The target is a Schistosomatidae protein containing a superoxide dismutase copper/zinc binding domain.

Target sequence: MMLYIYILLFITNVKGSGRFPQCFQNVHSIASFIGPQYSGNVYFTKHGSSLTVTGHLSGFPRYTWLGVHIHEYGALGNGCNDAGPHFNPFNSDHGGLTGSPRHPGDFGNHYVDQNGILTLDFNVDISSITKFNGFLGRALVIHEKEDDLGTMGNDGSRKTGNSGKRLTCAVVGVWKAP

Starting minibinder: MEEEEEYEDEDEDVDEDELDEMIFALQSIKMKLYEMAASKDISKKRKKKMYKMIKKLKKMVKKIIEKLEE

The predicted pose of the binder on its target:
Amino acid sequence: MMLYIYILLFITNVKGSGRFPQCFQNVHSIASFIGPQYSGNVYFTKHGSSLTVTGHLSGFPRYTWLGVHIHEYGALGNGCNDAGPHFNPFNSDHGGLTGSPRHPGDFGNHYVDQNGILTLDFNVDISSITKFNGFLGRALVIHEKEDDLGTMGNDGSRKTGNSGKRLTCAVVGVWKAP
Amino acid sequence: MEEEEEYEDEDEDVDEDELDEMIFALQSIKMKLYEMAASKDISKKRKKKMYKMIKKLKKMVKKIIEKLEE
């Protein structure tokens, strides 16, 4: 009995007693766009169930709004087509950054300034996709055209927002804390 | 009845920063029209008018950019 109690006290004194480390708790992420034409980093900074997405990417056509989405697979071949469709674990229709319906990775439109710099600076709630480890291991894809936010009443609008071709993509990988 | 009285601003050297801001403003109006068209309370007729305005704004922005670049 005394030895059993001692063993239990030993176990309960271990940091994180009886719970395994949450390997995805407070995981920050990065999508690194590396290429001659499109380059820069996008940071996904996690605070609770909120994800702050920030980045400056160069090489884009200036003076335009471009659709930005998370696609299902972290595969970047065939001009980003290997990334597959939008990440859609709930079989929702396409939408914008806010509102409903939407895919969890529907990030809406972001502006390219006079220097060809695409700036991302927004928040997204990921509480619904915690069991999927958020966006980790998937692809962030920048499109050639603006996203119609699911408003046009056709199949393309409901599936993709008619954002056109995929200009560039990057895997959403684990990153260090800021 | 449509008389053109405006004679200004041809060979005027336009501040590029002002034109950049004007393009951003027009593009921002276009994005707001997309958001309004996504509203559940918008009639089909009004949604059609918004899409026509979006198309017009795209043409306006294209013309301004073309004038800036040559």

Every structure and effect described here comes from computational prediction rather than measurement.

## Valine to isoleucine

The binder's Val61, in helix 2, has no consistent contact with the target. Should we expect V61I to change binding or leave it intact?

Predicted binding stays about the same, so the starting design remains the current lead. The variant's placement is uncertain, but an extra methyl group away from the contacts plausibly matters little.

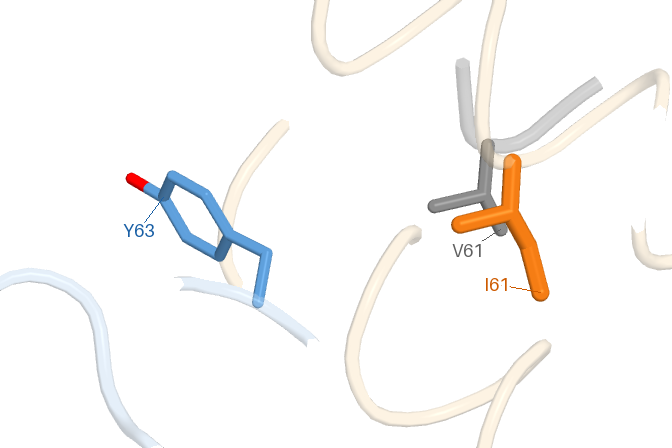
V61I near the target's Tyr63, with the old side chain in gray, the new one in orange and target residues in blue. These views use one predicted model apiece and draw its polar contacts as dashes; only those that persist from model to model count as bonds in the text.

## Two charged residues

The binder's Glu35 grazes the target's Leu149, while Lys58 forms a salt bridge with the target's Glu146. Does a variant with E35A and K58Y gain or lose affinity?

It loses predicted affinity and is set aside. No reliable pose emerges. Tyrosine cannot keep the salt bridge, but either mutation could be responsible.

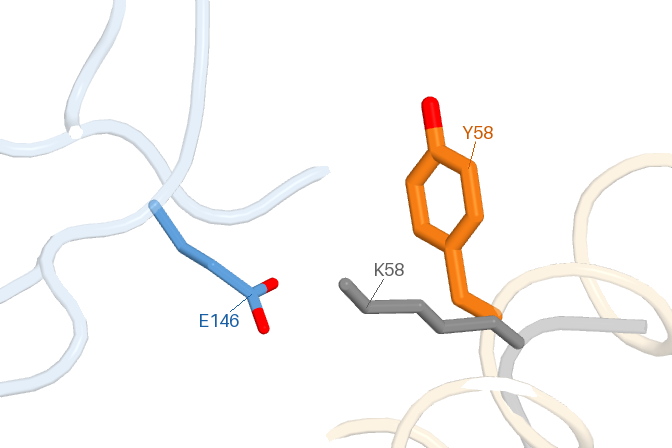
K58Y and the target's Glu146.

## Two aromatic rings

In helix 1, Phe24 rests against the target's Trp65 and Tyr111. Tyr34 lies against the target's Glu146 and Asp148, hydrogen bonding to the former. With F24L and Y34Q, is the binder tighter or looser?

Looser, the prediction says, and the lead stands. Both side chains shrink, which may cost packing, but with two mutations and an uncertain pose the cause stays open.

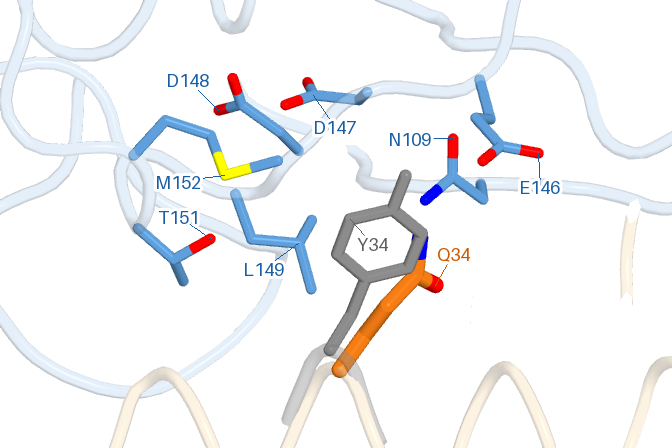
Y34Q, with the variant overlaid on the earlier design's pose, beside the target's Glu146, Asp148 and Leu149.

## Position 35

The binder's Glu35 only brushes the target's Leu149. How would binding shift with E35I alone?

It would probably strengthen, and this variant becomes the current lead. Ile35 also just brushes Leu149. Elsewhere, the binder's Gln27 gains a backbone hydrogen bond with the target's Trp65, and Tyr51 adds a hydrogen bond to the target's Thr151, while Lys30 and Met31 stop packing against the target's Glu146. Removing a negative charge near an acidic target loop may help, though the local contacts don't explain the gain.

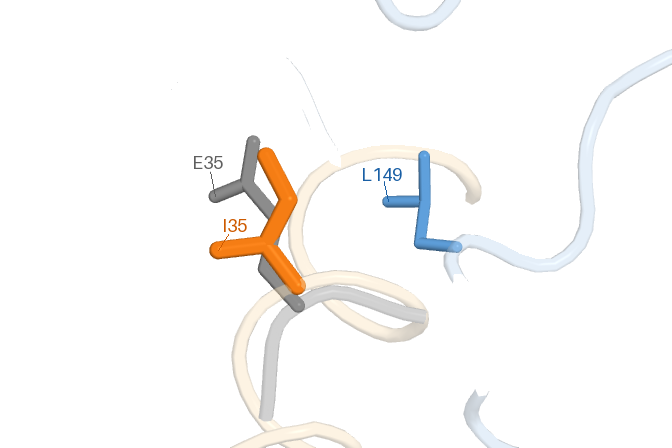
E35I beside the target's Leu149.

## Positions 27 and 69

The binder's Gln27 hydrogen bonds to the target's Tyr63 backbone and to Trp65, and packs against Trp65 and Tyr111. Its Glu69 forms a salt bridge with the target's Arg62. Should the combination of Q27M and E69I be avoided?

Yes, predicted binding drops, so neither is kept. The pose is unclear, but both replacements remove polar groups that had partners, and either loss could matter.

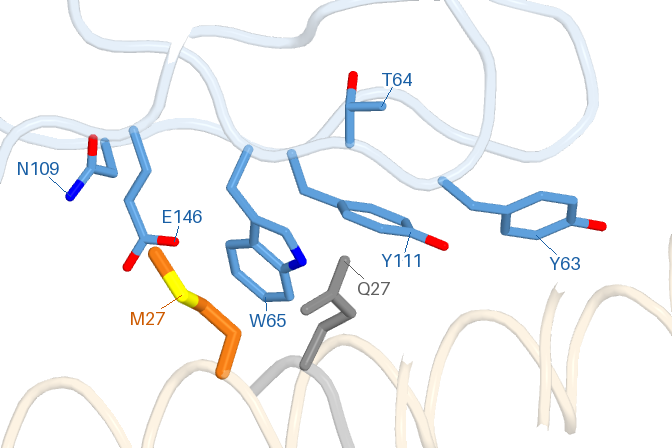
Q27M among the target's Tyr63, Trp65 and Tyr111.

## A charge reversal

Lys40, in the binder's loop, lightly touches the target's Ser100. How does binding shift, if at all, with K40E?

It shifts downward in the prediction, and the lead holds. Glu40 finds no lasting contact, the binder's Tyr34 loses its hydrogen bond to the target's Glu146, and Tyr51 loses both of its bonds to the target's Thr151. The added negative charge may sit poorly with the target's acidic loop, disturbing contacts at a distance.

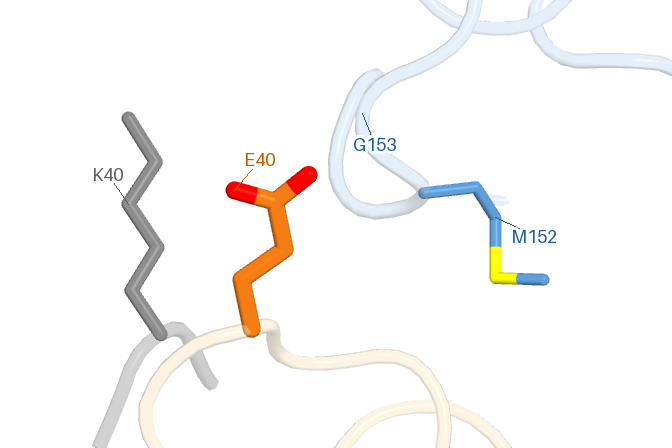
K40E, with the old binder overlaid on the new pose, and the target's Met152 and Gly153.

## Glutamate to threonine

The binder's Glu69 pairs with the target's Arg62. Should we expect E69T to leave binding intact?

No, predicted binding worsens, and Glu69 stays. Although the complex can't be modelled reliably, this single mutation suggests the salt bridge matters: threonine is short and uncharged.

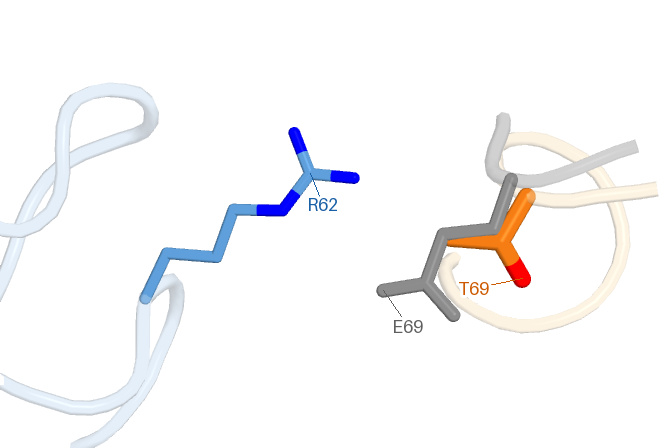
E69T and the target's Arg62.

## Positions 24 and 68

In the current lead, Phe24 packs against the target's Tyr111, and Leu68 against the target's Tyr63. Do F24M and L68N together gain or lose affinity?

They lose predicted affinity and are discarded. With no dependable pose, one guess is that polar asparagine covers the Tyr63 ring less well than leucine, though F24M may contribute.

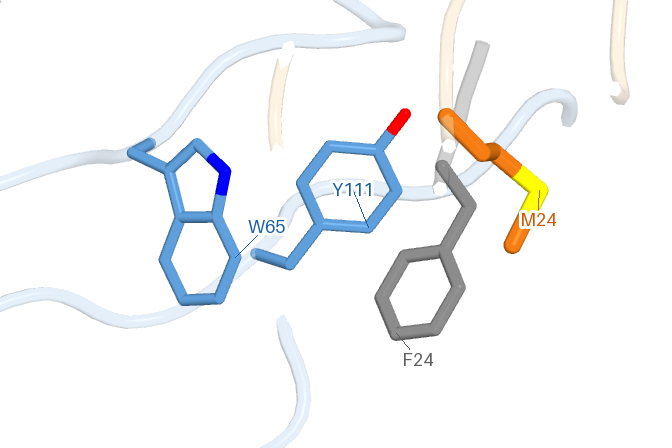
F24M beside the target's Trp65 and Tyr111.

## Positions 24 and 31

The binder's Phe24 contacts the target's Tyr111, and its Met31 lies against the target's Trp65 and Asn109. Is a variant carrying F24I and M31S tighter or looser than the current lead?

It is predicted to be much looser, and is dropped. Its position on the target is unresolved. Serine is probably too short to fill methionine's place, and β-branched isoleucine may suit the helix less well; their effects can't be separated.

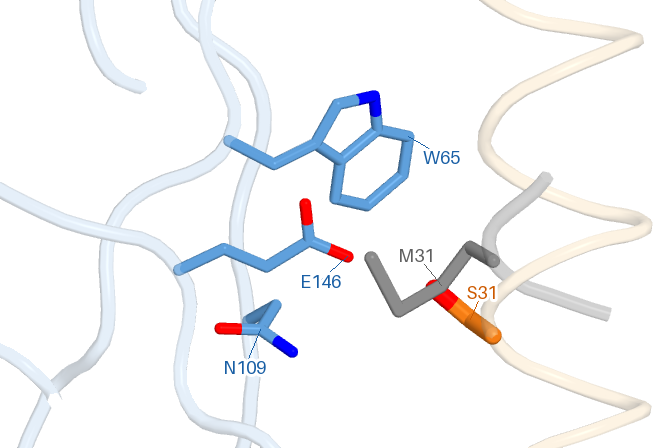
M31S with the target's Trp65, Asn109 and Glu146.

## One helical turn apart

The binder's Ile23 packs against the target's Tyr63, while Gln27 hydrogen bonds to the target's Tyr63 backbone and Trp65 and leans on Tyr111. How would binding shift with I23T and Q27R?

It would likely weaken sharply, so the lead is unchanged. There is no trustworthy pose to inspect. Threonine offers less nonpolar surface, and arginine is longer than glutamine and lacks its side-chain hydrogen-bond acceptor, so either could spoil the fit.

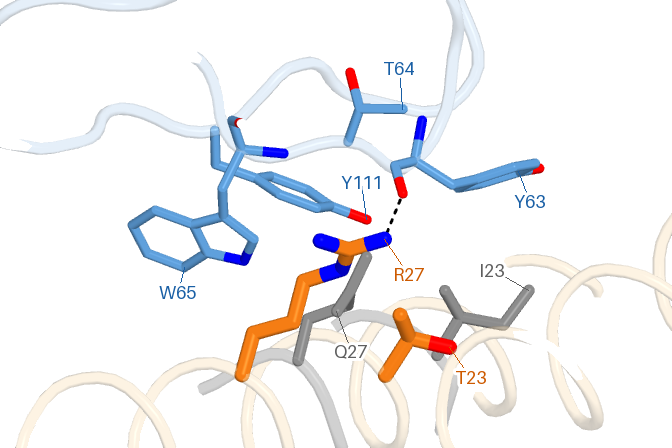
Q27R and I23T near the target's Tyr63, Trp65 and Tyr111.

## Isoleucine to tryptophan

The binder's Ile65 also sits against the target's Tyr63. Should I65W be avoided?

Yes, predicted binding falls steeply, and Ile65 stays. The variant has no well-defined pose, but the bulky indole probably crowds a spot where several binder side chains already surround Tyr63.

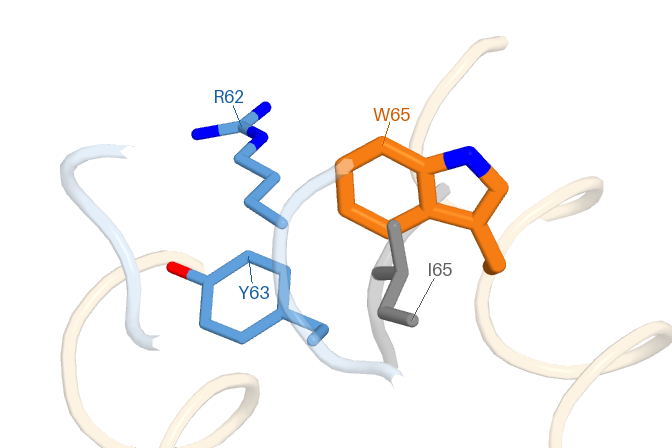
I65W beside the target's Arg62 and Tyr63.

## Positions 31 and 34

The binder's Met31 packs against the target's Trp65 and Asn109. Tyr34 contacts the target's Glu146 and Asp148, with a hydrogen bond to Glu146. How does binding shift, if at all, with M31Q and Y34L?

It shifts strongly upward in the prediction, making this the current lead. Gln31 keeps methionine's packing and adds hydrogen bonds to Asn109 and Glu146. Leu34 gives up tyrosine's hydrogen bond but packs against Glu146, Asp148 and now Leu149. The binder's Lys47 packs against the target's Thr151 and bonds to its backbone, and Lys40 settles against the target's Ser100. Lys58 loses its salt bridge to Glu146, so that link appears dispensable here.

The mutations may be complementary: glutamine has the reach that serine lacked and takes over bonding to Glu146, while leucine offers a nonpolar partner for Leu149. Neither can be credited alone.

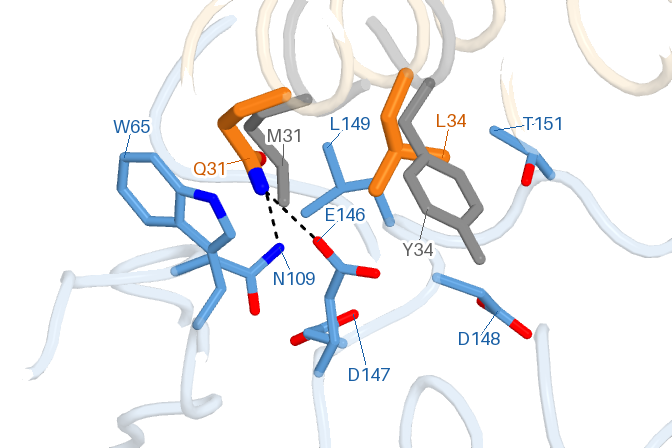
Y34L and M31Q with the target's Trp65, Asn109, Glu146, Asp148 and Leu149.

## Positions 24 and 51

The binder's Phe24 rests on the target's Tyr111. Tyr51 hydrogen bonds to the target's Thr151 and packs against Met152. Should we expect F24D and Y51L to change binding?

Yes, for the better according to the prediction, and both join the current lead. Asp24 still packs against Tyr111 and now hydrogen bonds to it, while Leu51 only skims Thr151 and Met152. The binder's Ala38 gains contact with the target's Leu149, and Lys40 no longer packs on Ser100.

Aspartate can accept a hydrogen bond from a tyrosine hydroxyl, something the earlier leucine, methionine and isoleucine are poorly equipped to do. That may explain the gain, but every mutation at position 24 came with a partner, and Y51L could also help by letting the binder resettle.

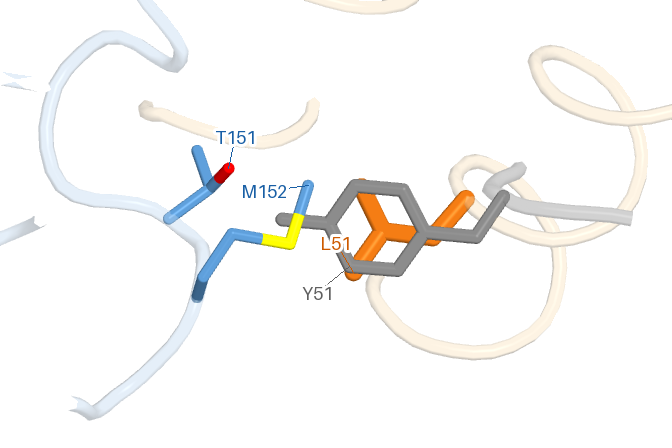
Y51L near the target's Thr151 and Met152.

## Two like-charge swaps

The binder's Lys47 packs against the target's Thr151 and bonds to its backbone, and Glu69 pairs with the target's Arg62. Do K47R and E69D gain or lose affinity?

Neither; predicted affinity is about unchanged, and the lead stays. Asp69 preserves the salt bridge. Arg47 keeps only faint contact with Thr151, but the binder's Leu51 now packs against the target's Met152, perhaps compensating.

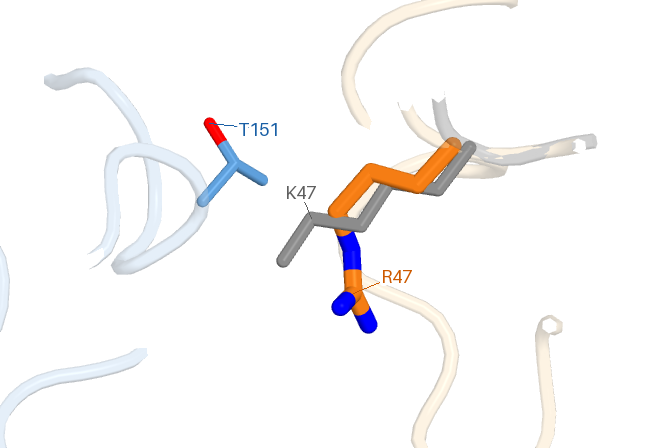
K47R and the target's Thr151.

## Positions 64 and 69

The binder's Ile64 has no persistent target contact, while Glu69 bridges to the target's Arg62. With I64L and E69D, is the binder tighter or looser?

Neither; predicted affinity roughly matches the current lead, which is retained. Leu64 stays off the interface and Asp69 again pairs with Arg62. Set beside the threonine and isoleucine variants, this suggests that charge matters more than length at position 69.

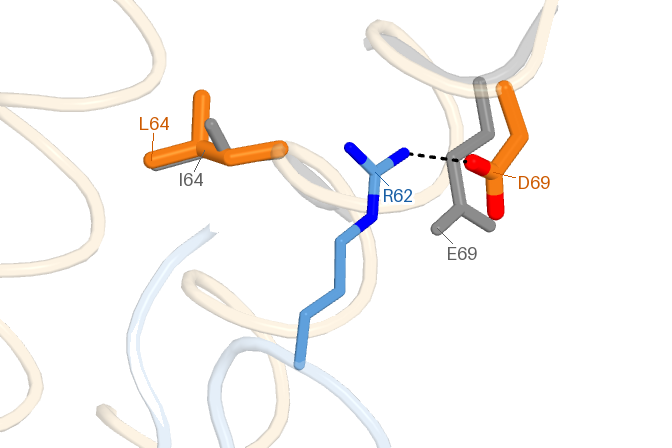
E69D and I64L, shown with the target's Arg62.

## What this target wants

The best design carries F24D, M31Q, Y34L, E35I and Y51L. It is predicted to bind far better than the starting design, with a confidently modelled interface.

Final sequence: MEEEEEYEDEDEDVDEDELDEMIDALQSIKQKLLIMAASKDISKKRKKKMLKMIKKLKKMVKKIIEKLEE

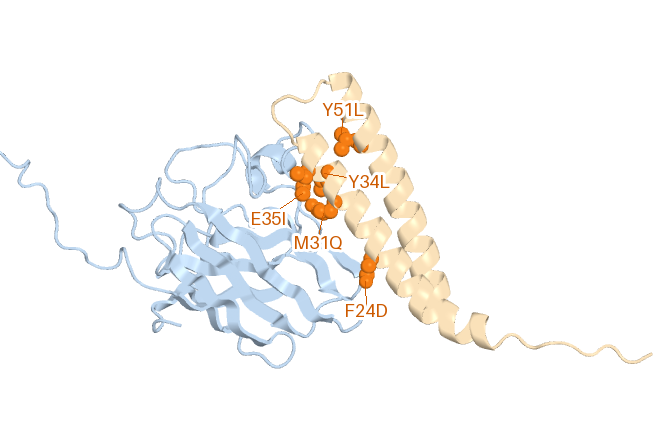
The whole final complex, with the target in pale blue, the binder in pale orange and side chains that differ from the start as orange spheres.

The predictions favor aliphatic side chains around the target's Tyr63, supplied by the binder's Ile23, Ile65 and Leu68, with Asp20 adding a hydrogen bond. Along helix 1, they favor polar residues that both pack and hydrogen bond: Asp24 against the target's Tyr111, Gln27 against Tyr63 and Trp65, and Gln31 against Asn109 and Glu146.

The target's loop from Glu146 to Met152 is served by the binder's Lys30 salt bridge, nonpolar Leu34 and Ala38, and Lys47 at Thr151. Isoleucine is preferred to glutamate at binder position 35, and position 69 should stay acidic for the target's Arg62.

The clearest things to avoid, as predicted from single mutations, are tryptophan at binder position 65, glutamate at 40 and an uncharged residue such as threonine at 69. Paired mutations also caution against replacing Gln27, shrinking position 31 to serine, or making positions 23 and 68 polar.